User: A histidine on a helix of my target, a VWFA domain-containing protein from Gammaproteobacteria, sits among framework and CDR2 side chains of a nanobody. What does the site around it want from a binder?

Target: MKVIKVFALFLLLQLSAWGGTHWYLQTNQADILVVVDTSFSMKPNFNSMRDWIDNFEANTRYRNIVIGTDKALLGDLDQLPSKDHIFRTAFGRFSEVNLTRLYSHLKPEKRYLLTSTGVSPSGWEVVSW

Starting nanobody: EVQLVESGGGVVQPGGSLRLSCAASGFPSNTFSSYWYRQAAGIERELIASIFVGGRADYVDSVKGRFTISRDNSENTMYLQMNSLRAEDTGLYYCATYEDRGDELVEVWGQGTLVTVSS

Structure prediction before any mutation:
Amino acid sequence: MKVIKVFALFLLLQLSAWGGTHWYLQTNQADILVVVDTSFSMKPNFNSMRDWIDNFEANTRYRNIVIGTDKALLGDLDQLPSKDHIFRTAFGRFSEVNLTRLYSHLKPEKRYLLTSTGVSPSGWEVVSW
Amino acid sequence: EVQLVESGGGVVQPGGSLRLSCAASGFPSNTFSSYWYRQAAGIERELIASIFVGGRADYVDSVKGRFTISRDNSENTMYLQMNSLRAEDTGLYYCATYEDRGDELVEVWGQGTLVTVSS
């Protein structure tokens, strides 16, 4: 009886601590930046890039994903009306200059660039197809 | 065609406040982020504030805590509240966004509104 009550109290404290940690992480999310190369040459890879983004979102917890292209900063991924907006205006060539112009003021904990153009900008983790 | 018109610029003393407005016309998209840029004499335009599609704002360090960007989607108007103004805030302030014209993504700018911080 006494041992069961102590164990039950300890279990309740553990569940409360876990719940508190979950709440804290949910309200204090750091940003992860994902930038998609939407140049014309990347059109064959759009479905693969969309799949990567879907999987990344599904496997990312307690982080806010900021999404954009090499041509435009879109915003929070979960606030977009549809992921199709990422790929709807894809034209031209990859613009490495725009990576600096559009994103240098952001302070994400990680920067991803989805491209097969062979660029490797400093500070970006490149994902290719 | 989307058009942007800034207003609210003027002359203000250091420590003062101004509120800039950016009115959009021509069926602006709510799919893209919008921005405020600043251009001092002899310097390239610099991005100073962004407002994301969902309404979250981001700022460069030089204005963080002093400037506030906001948006009224029902009026297609974006605002920049500038507090605790300093002489280095003097410049031409532009709003910008993107318009999807089907075959291309076009960066759309206003003509700018002048802010002068002077004693």

Expert: That is the target's His105. The site also includes a strand carrying Leu73 and Leu74, the acidic Asp31 and Asp76, and the basic Arg101 and Lys107. Every structure and binding outcome here is predicted rather than measured.

Numbering runs sequentially along each chain, not by an antibody scheme. Each round changes the nanobody and compares it with the reference, the best design so far.

User: Arg56 in CDR2 forms salt bridges with the target's Asp31 and Asp76. True or false: Arg56Gly would outperform the reference.

Expert: False, it is predicted to underperform badly, and no reliable binding pose emerges. Glycine has no side chain, so it probably leaves those acidic residues without their positive partner.

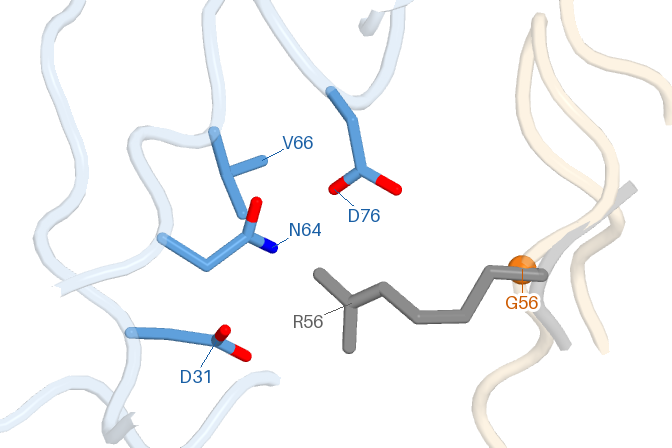
Arg56Gly laid onto the earlier pose, with the old side chain gray, the new residue orange, and target Asp31, Asn64, Val66 and Asp76 blue. In every panel, a dashed line is a polar contact in that particular model; some don't hold up in repeat predictions, and the text doesn't count them.

User: Report the expected outcome of Arg56Lys, at the same aspartate-facing position.

Expert: Likely much impaired, with no dependable placement on the target. Lysine keeps the charge, which suggests that arginine's longer reach and broad, hydrogen-bonding guanidinium group matter too.

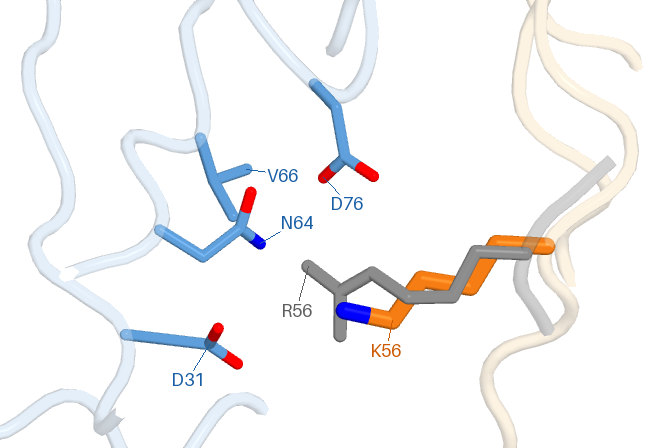
Arg56Lys with target Asp31, Asn64, Val66 and Asp76.

User: Phe52 in CDR2 rests against the target's Val66, Leu73 and Gly75. Would Phe52Asn make a stronger or weaker binder?

Expert: Far weaker in the prediction, which cannot settle on a complex. A small polar amide is presumably a poor cover for the nonpolar patch under the ring.

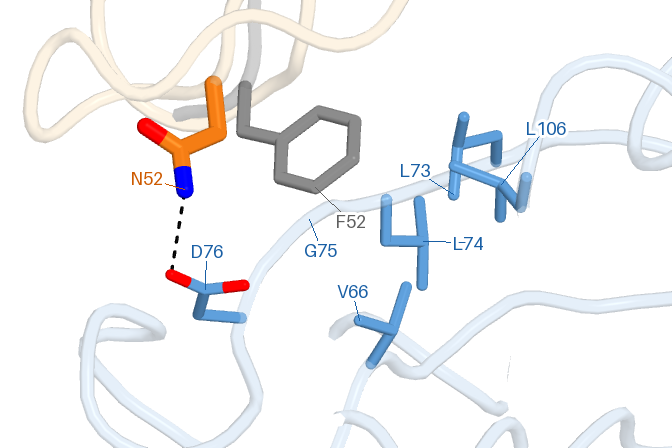
Phe52Asn with target Val66, Leu73, Gly75 and Asp76.

User: Asp103 in CDR3 only grazes the target's Phe91. True or false: Asp103Gln would outperform the reference.

Expert: False, the two are predicted to tie. Glutamine brushes the target's Thr89, Ala90 and Phe91, and the binder's Leu105 gains contact with Phe91. The position seems too peripheral for its charge to matter, and Asp103 stays.

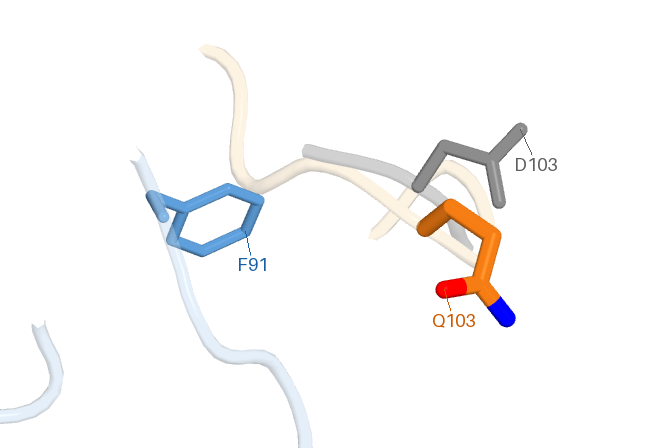
Asp103Gln with target Phe91.

User: Tyr98 in CDR3 hydrogen-bonds to the backbone of the target's Lys71 and lies against Ala72. What is expected of Tyr98Asp?

Expert: Likely severely impaired, without a trustworthy pose. One plausible cause is that a carboxylate is costly to bury beside a strand's backbone carbonyls, to which it cannot donate a hydrogen bond.

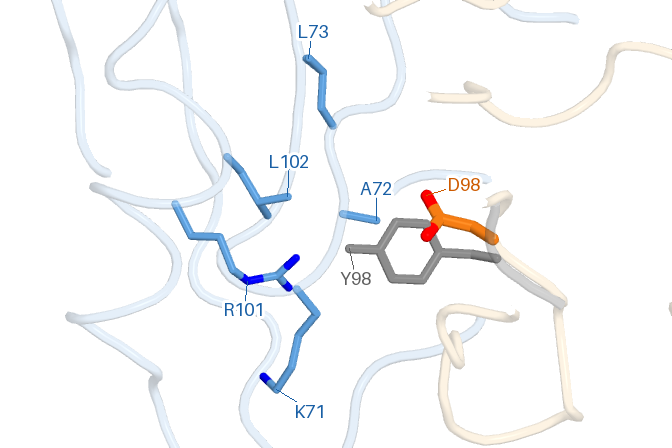
Tyr98Asp laid onto the earlier pose, with target Lys71, Ala72, Leu73, Arg101 and Leu102.

User: Asp58 in CDR2 hydrogen-bonds to the target's His105 and touches Leu106. Would you call Asp58Tyr stronger or weaker?

Expert: Stronger, as modelled. Tyrosine gives up the His105 bond, keeps the Leu106 contact, and both leans on and hydrogen-bonds to the target's Asp31. Elsewhere, binder Ser33 gains a backbone-to-backbone bond with target Leu74, while binder Ser50 and Arg56 settle against target His105 and Asn64, respectively.

Replacing a negative charge near an acidic patch with a long, neutral hydrogen-bond donor probably explains the gain. This variant becomes the reference.

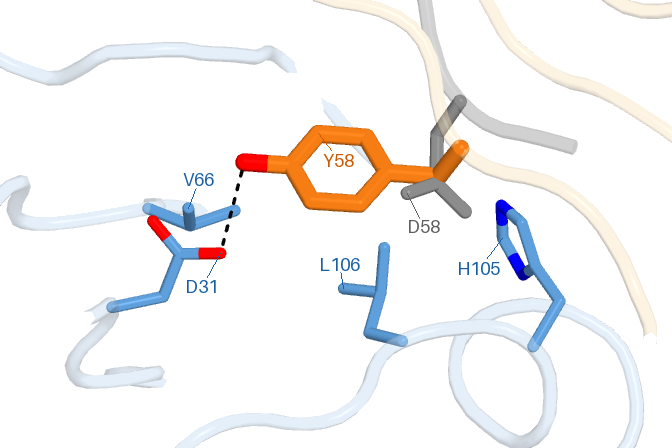
Asp58Tyr with target Asp31, Val66, His105 and Leu106.

User: In this reference, the binder's Tyr98 touches target Ala72 and bonds to the Leu73 backbone. True or false: Tyr98Asn would do better.

Expert: False, a tie is expected. Asparagine keeps the backbone bond but loses the Ala72 contact, and CDR1 trades some contacts for others. The ring appears dispensable if a donor remains, which aspartate could not supply, although that change was made before Asp58Tyr. Tyr98 stays.

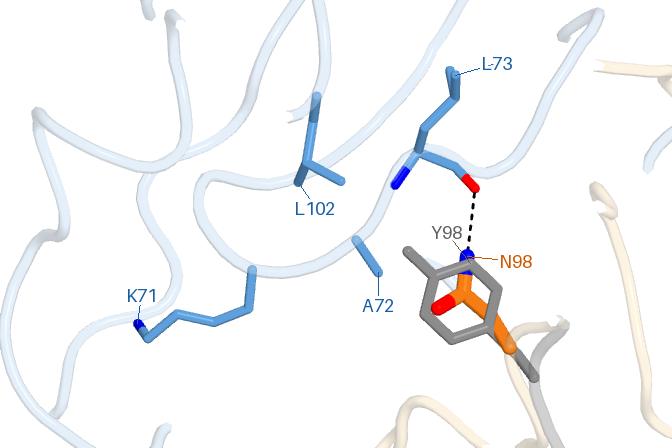
Tyr98Asn with target Lys71, Ala72, Leu73 and Leu102.

User: Ser50 in CDR2 sits against the target's His105 and hydrogen-bonds to it. Report the expected outcome of Ser50Thr.

Expert: Likely comparable to the reference. Threonine makes the same contacts, so its hydroxyl seems to do the same job and its extra methyl adds little. Ser50 is retained.

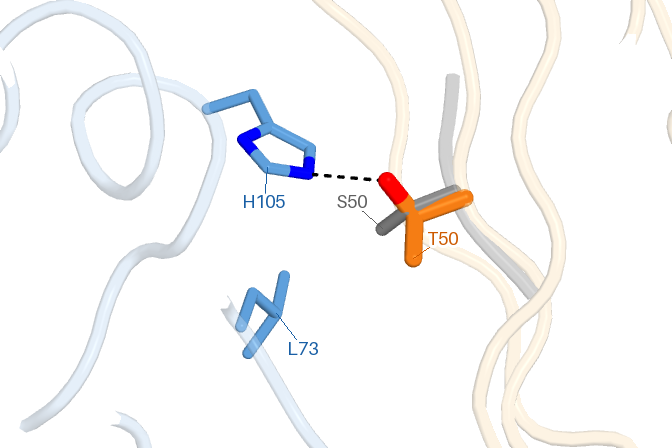
Ser50Thr with target Leu73 and His105.

User: The binder's Arg56 now lies against target Asn64 and Asp76 while bridging to Asp31 and Asp76. Is Arg56Thr stronger or weaker?

Expert: Weaker, by prediction. Threonine scarcely reaches Asp76, and the salt bridge from binder Glu107 to target Arg101 also disappears. A short, neutral side chain apparently cannot serve the acidic patch, even with the binder's Tyr58 in place.

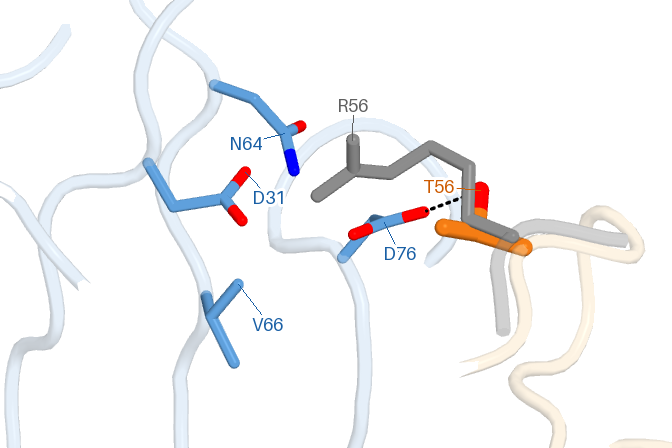
Arg56Thr with target Asp31, Asn64, Val66 and Asp76.

User: Tyr59 in CDR2 makes only glancing contact with the target's His105. True or false: Tyr59Trp would outperform the reference.

Expert: False, they are computed to be about level. Tryptophan is just as marginal to His105, so the larger ring probably has nothing more to engage. The reference stands.

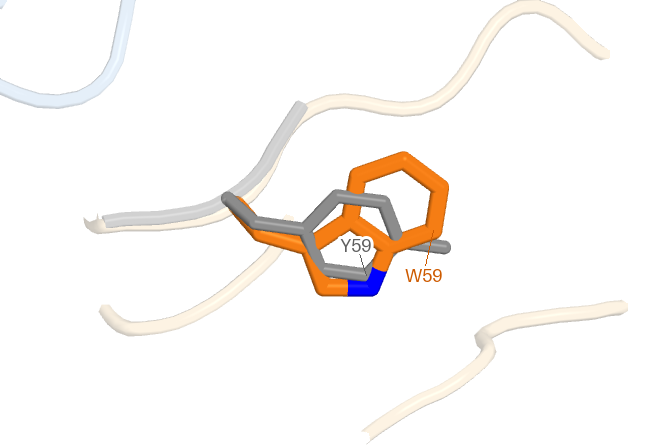
Tyr59Trp, with no target residue close enough to be drawn.

User: Asp100 in CDR3 forms a salt bridge with the target's Arg88. What is the expected outcome of Asp100Tyr?

Expert: Likely comparable. Tyrosine lies against target Arg88 and Thr89, and binder Leu105 meets target Phe91. However, CDR1 loses contacts with the target's Pro81 and His85, along with its backbone bond to Leu74. The new packing may simply offset these losses and the missing salt bridge, and the change is not kept.

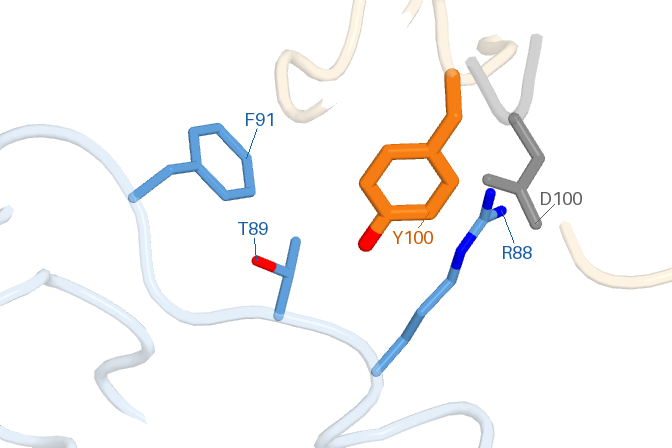
Asp100Tyr with target Arg88, Thr89 and Phe91, the old binder laid onto the new pose.

User: Would Arg56Leu, replacing the partner of target Asp31 and Asp76, be stronger or weaker?

Expert: Much weaker is the prediction, and no convincing complex forms. Leucine offers bulk without charge or side-chain hydrogen bonds, presumably a bad match for carboxylates. The contacts do not explain why threonine fares less badly than the other replacements.

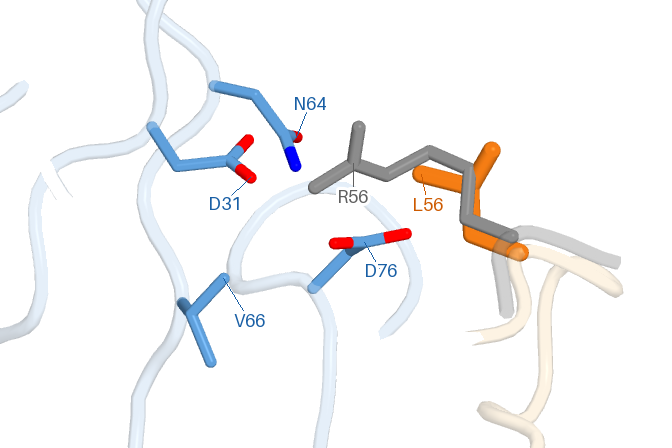
Arg56Leu with target Asp31, Asn64, Val66 and Asp76.

User: Ser33 in CDR1 hydrogen-bonds to the backbone of target Leu73, and its own backbone pairs with Leu74. True or false: Ser33Trp would outperform the reference.

Expert: False, it is expected to underperform. Tryptophan presses against both leucines, but the hydrogen bonds go, and binder Phe32 loses contact with target Leu74. The indole may be too bulky to let the loop lie close to the strand.

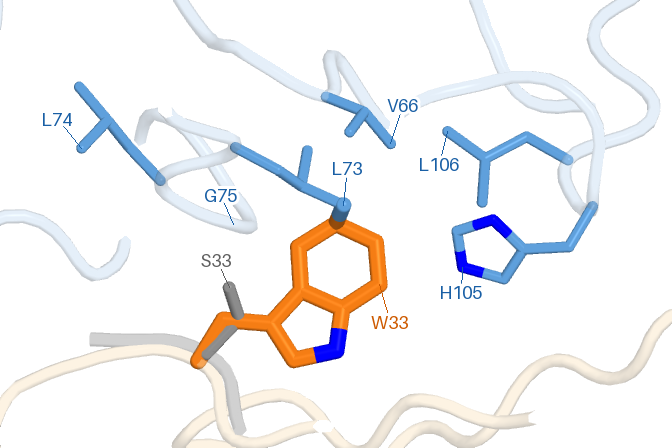
Ser33Trp with target Val66, Leu73, Leu74, Gly75, His105 and Leu106.

User: Report the expected outcome of Ser50Asp, at the serine that touches and bonds to target His105.

Expert: Likely impaired. Aspartate preserves those interactions, but packing is lost between binder Phe32, Tyr35 and Tyr58 and target His85, Leu73 and Asp31, respectively. Since the similarly sized threonine is tolerated, the likely problem is a partly buried charge that unsettles the wider interface.

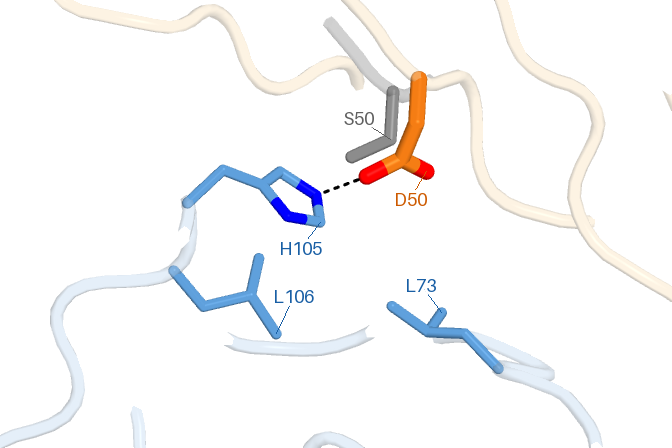
Ser50Asp with target Leu73, His105 and Leu106.

User: The binder's Phe52 currently covers target Val66, Leu73, Gly75 and Asp76. Would you call Phe52Ser stronger or weaker?

Expert: Weaker, as computed. Serine makes a hydrogen bond to Asp76 but gives up the ring's packing. That bond probably cannot repay the loss of nonpolar burial.

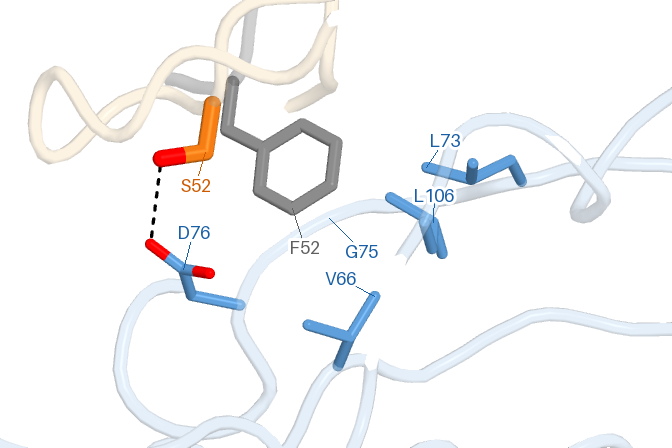
Phe52Ser with target Val66, Leu73, Gly75, Asp76 and Leu106.

User: Return to the binder's Ser33, bonded to the target backbone at Leu73 and Leu74. True or false: Ser33Pro would outperform the reference.

Expert: True, it is predicted to bind better. Proline nestles against Leu74, although serine's hydrogen bonds are gone and binder Arg56 loses its bridge to target Asp31.

The contacts alone do not explain the gain. Proline restricts the backbone and may hold CDR1 in a suitable shape, adding nonpolar contact without tryptophan's bulk. The reference now carries Ser33Pro and Asp58Tyr.

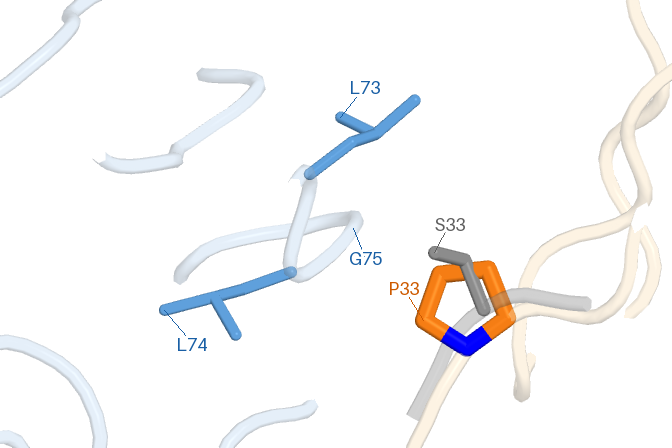
Ser33Pro with target Leu73, Leu74 and Gly75.

User: Val53 in CDR2 just skims the target's Gln79. Report the expected outcome of Val53Tyr.

Expert: Likely impaired relative to the reference. Tyrosine also hardly meets Gln79, while binder Pro33 gains contact with target Leu73 and binder Arg56 regains its bridge to target Asp31. Nothing in these contacts accounts for the decline, and Val53 stays.

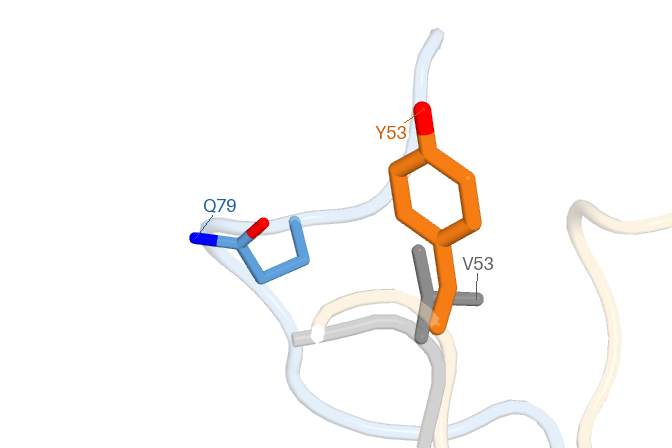
Val53Tyr with target Gln79.

User: With Pro33 in the binder, Phe52 still covers target Val66, Leu73, Gly75 and Asp76. Is Phe52Ser stronger or weaker here?

Expert: Far weaker, according to the prediction. Serine again bonds to Asp76. Binder Arg56 switches its salt bridge from target Asp76 to Asp31, and binder Pro33 picks up target Gly75. The binder's Tyr37 and Glu107 both lose their hold on target Arg101. These wider losses suggest that the ring helps position the whole binding face.

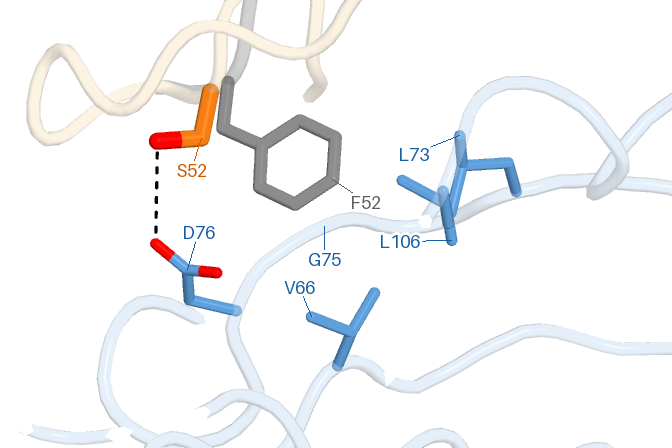
Phe52Ser with target Val66, Leu73, Gly75, Asp76 and Leu106.

User: Which design is best overall?

Expert: The one combining Ser33Pro and Asp58Tyr. It is predicted to bind far better than the start, and its interface is modelled with confidence.

Its sequence: EVQLVESGGGVVQPGGSLRLSCAASGFPSNTFPSYWYRQAAGIERELIASIFVGGRAYYVDSVKGRFTISRDNSENTMYLQMNSLRAEDTGLYYCATYEDRGDELVEVWGQGTLVTVSS

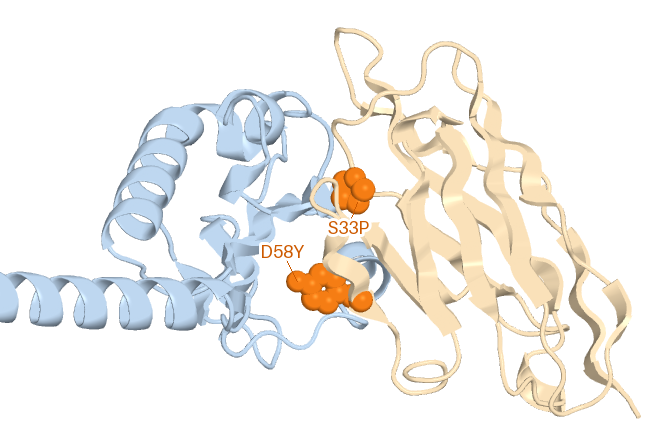
The whole final complex, target pale blue and binder pale orange, with the changed side chains Pro33 and Tyr58 as orange spheres.

User: So what does this target want from a binder?

Expert: The predictions favor an interface built around CDR2. Binder Phe52 supplies a large nonpolar ring over target Val66, Leu73 and Gly75. Binder Arg56 brings a long, positive side chain to target Asp76, and binder Tyr58 offers a neutral donor to target Asp31 while touching Leu106. The target's His105 is suited by a small hydroxyl side chain, serine or threonine, at binder position 50.

Along the target's Leu73 and Leu74, the predictions favor a compact proline at binder position 33 and a neutral donor, tyrosine or asparagine, at 98. The binder's Asp61, Asp100 and Glu107 pair with the target's Lys107, Arg88 and Arg101, respectively, though tyrosine does about as well at 100 and the other two are not varied. The changes at binder positions 59 and 103 make little difference.

The predictions argue against replacing the binder's Arg56, even with lysine, and against a small polar residue at 52, aspartate at 50 or 98, or a bulky aromatic at 33 or 53.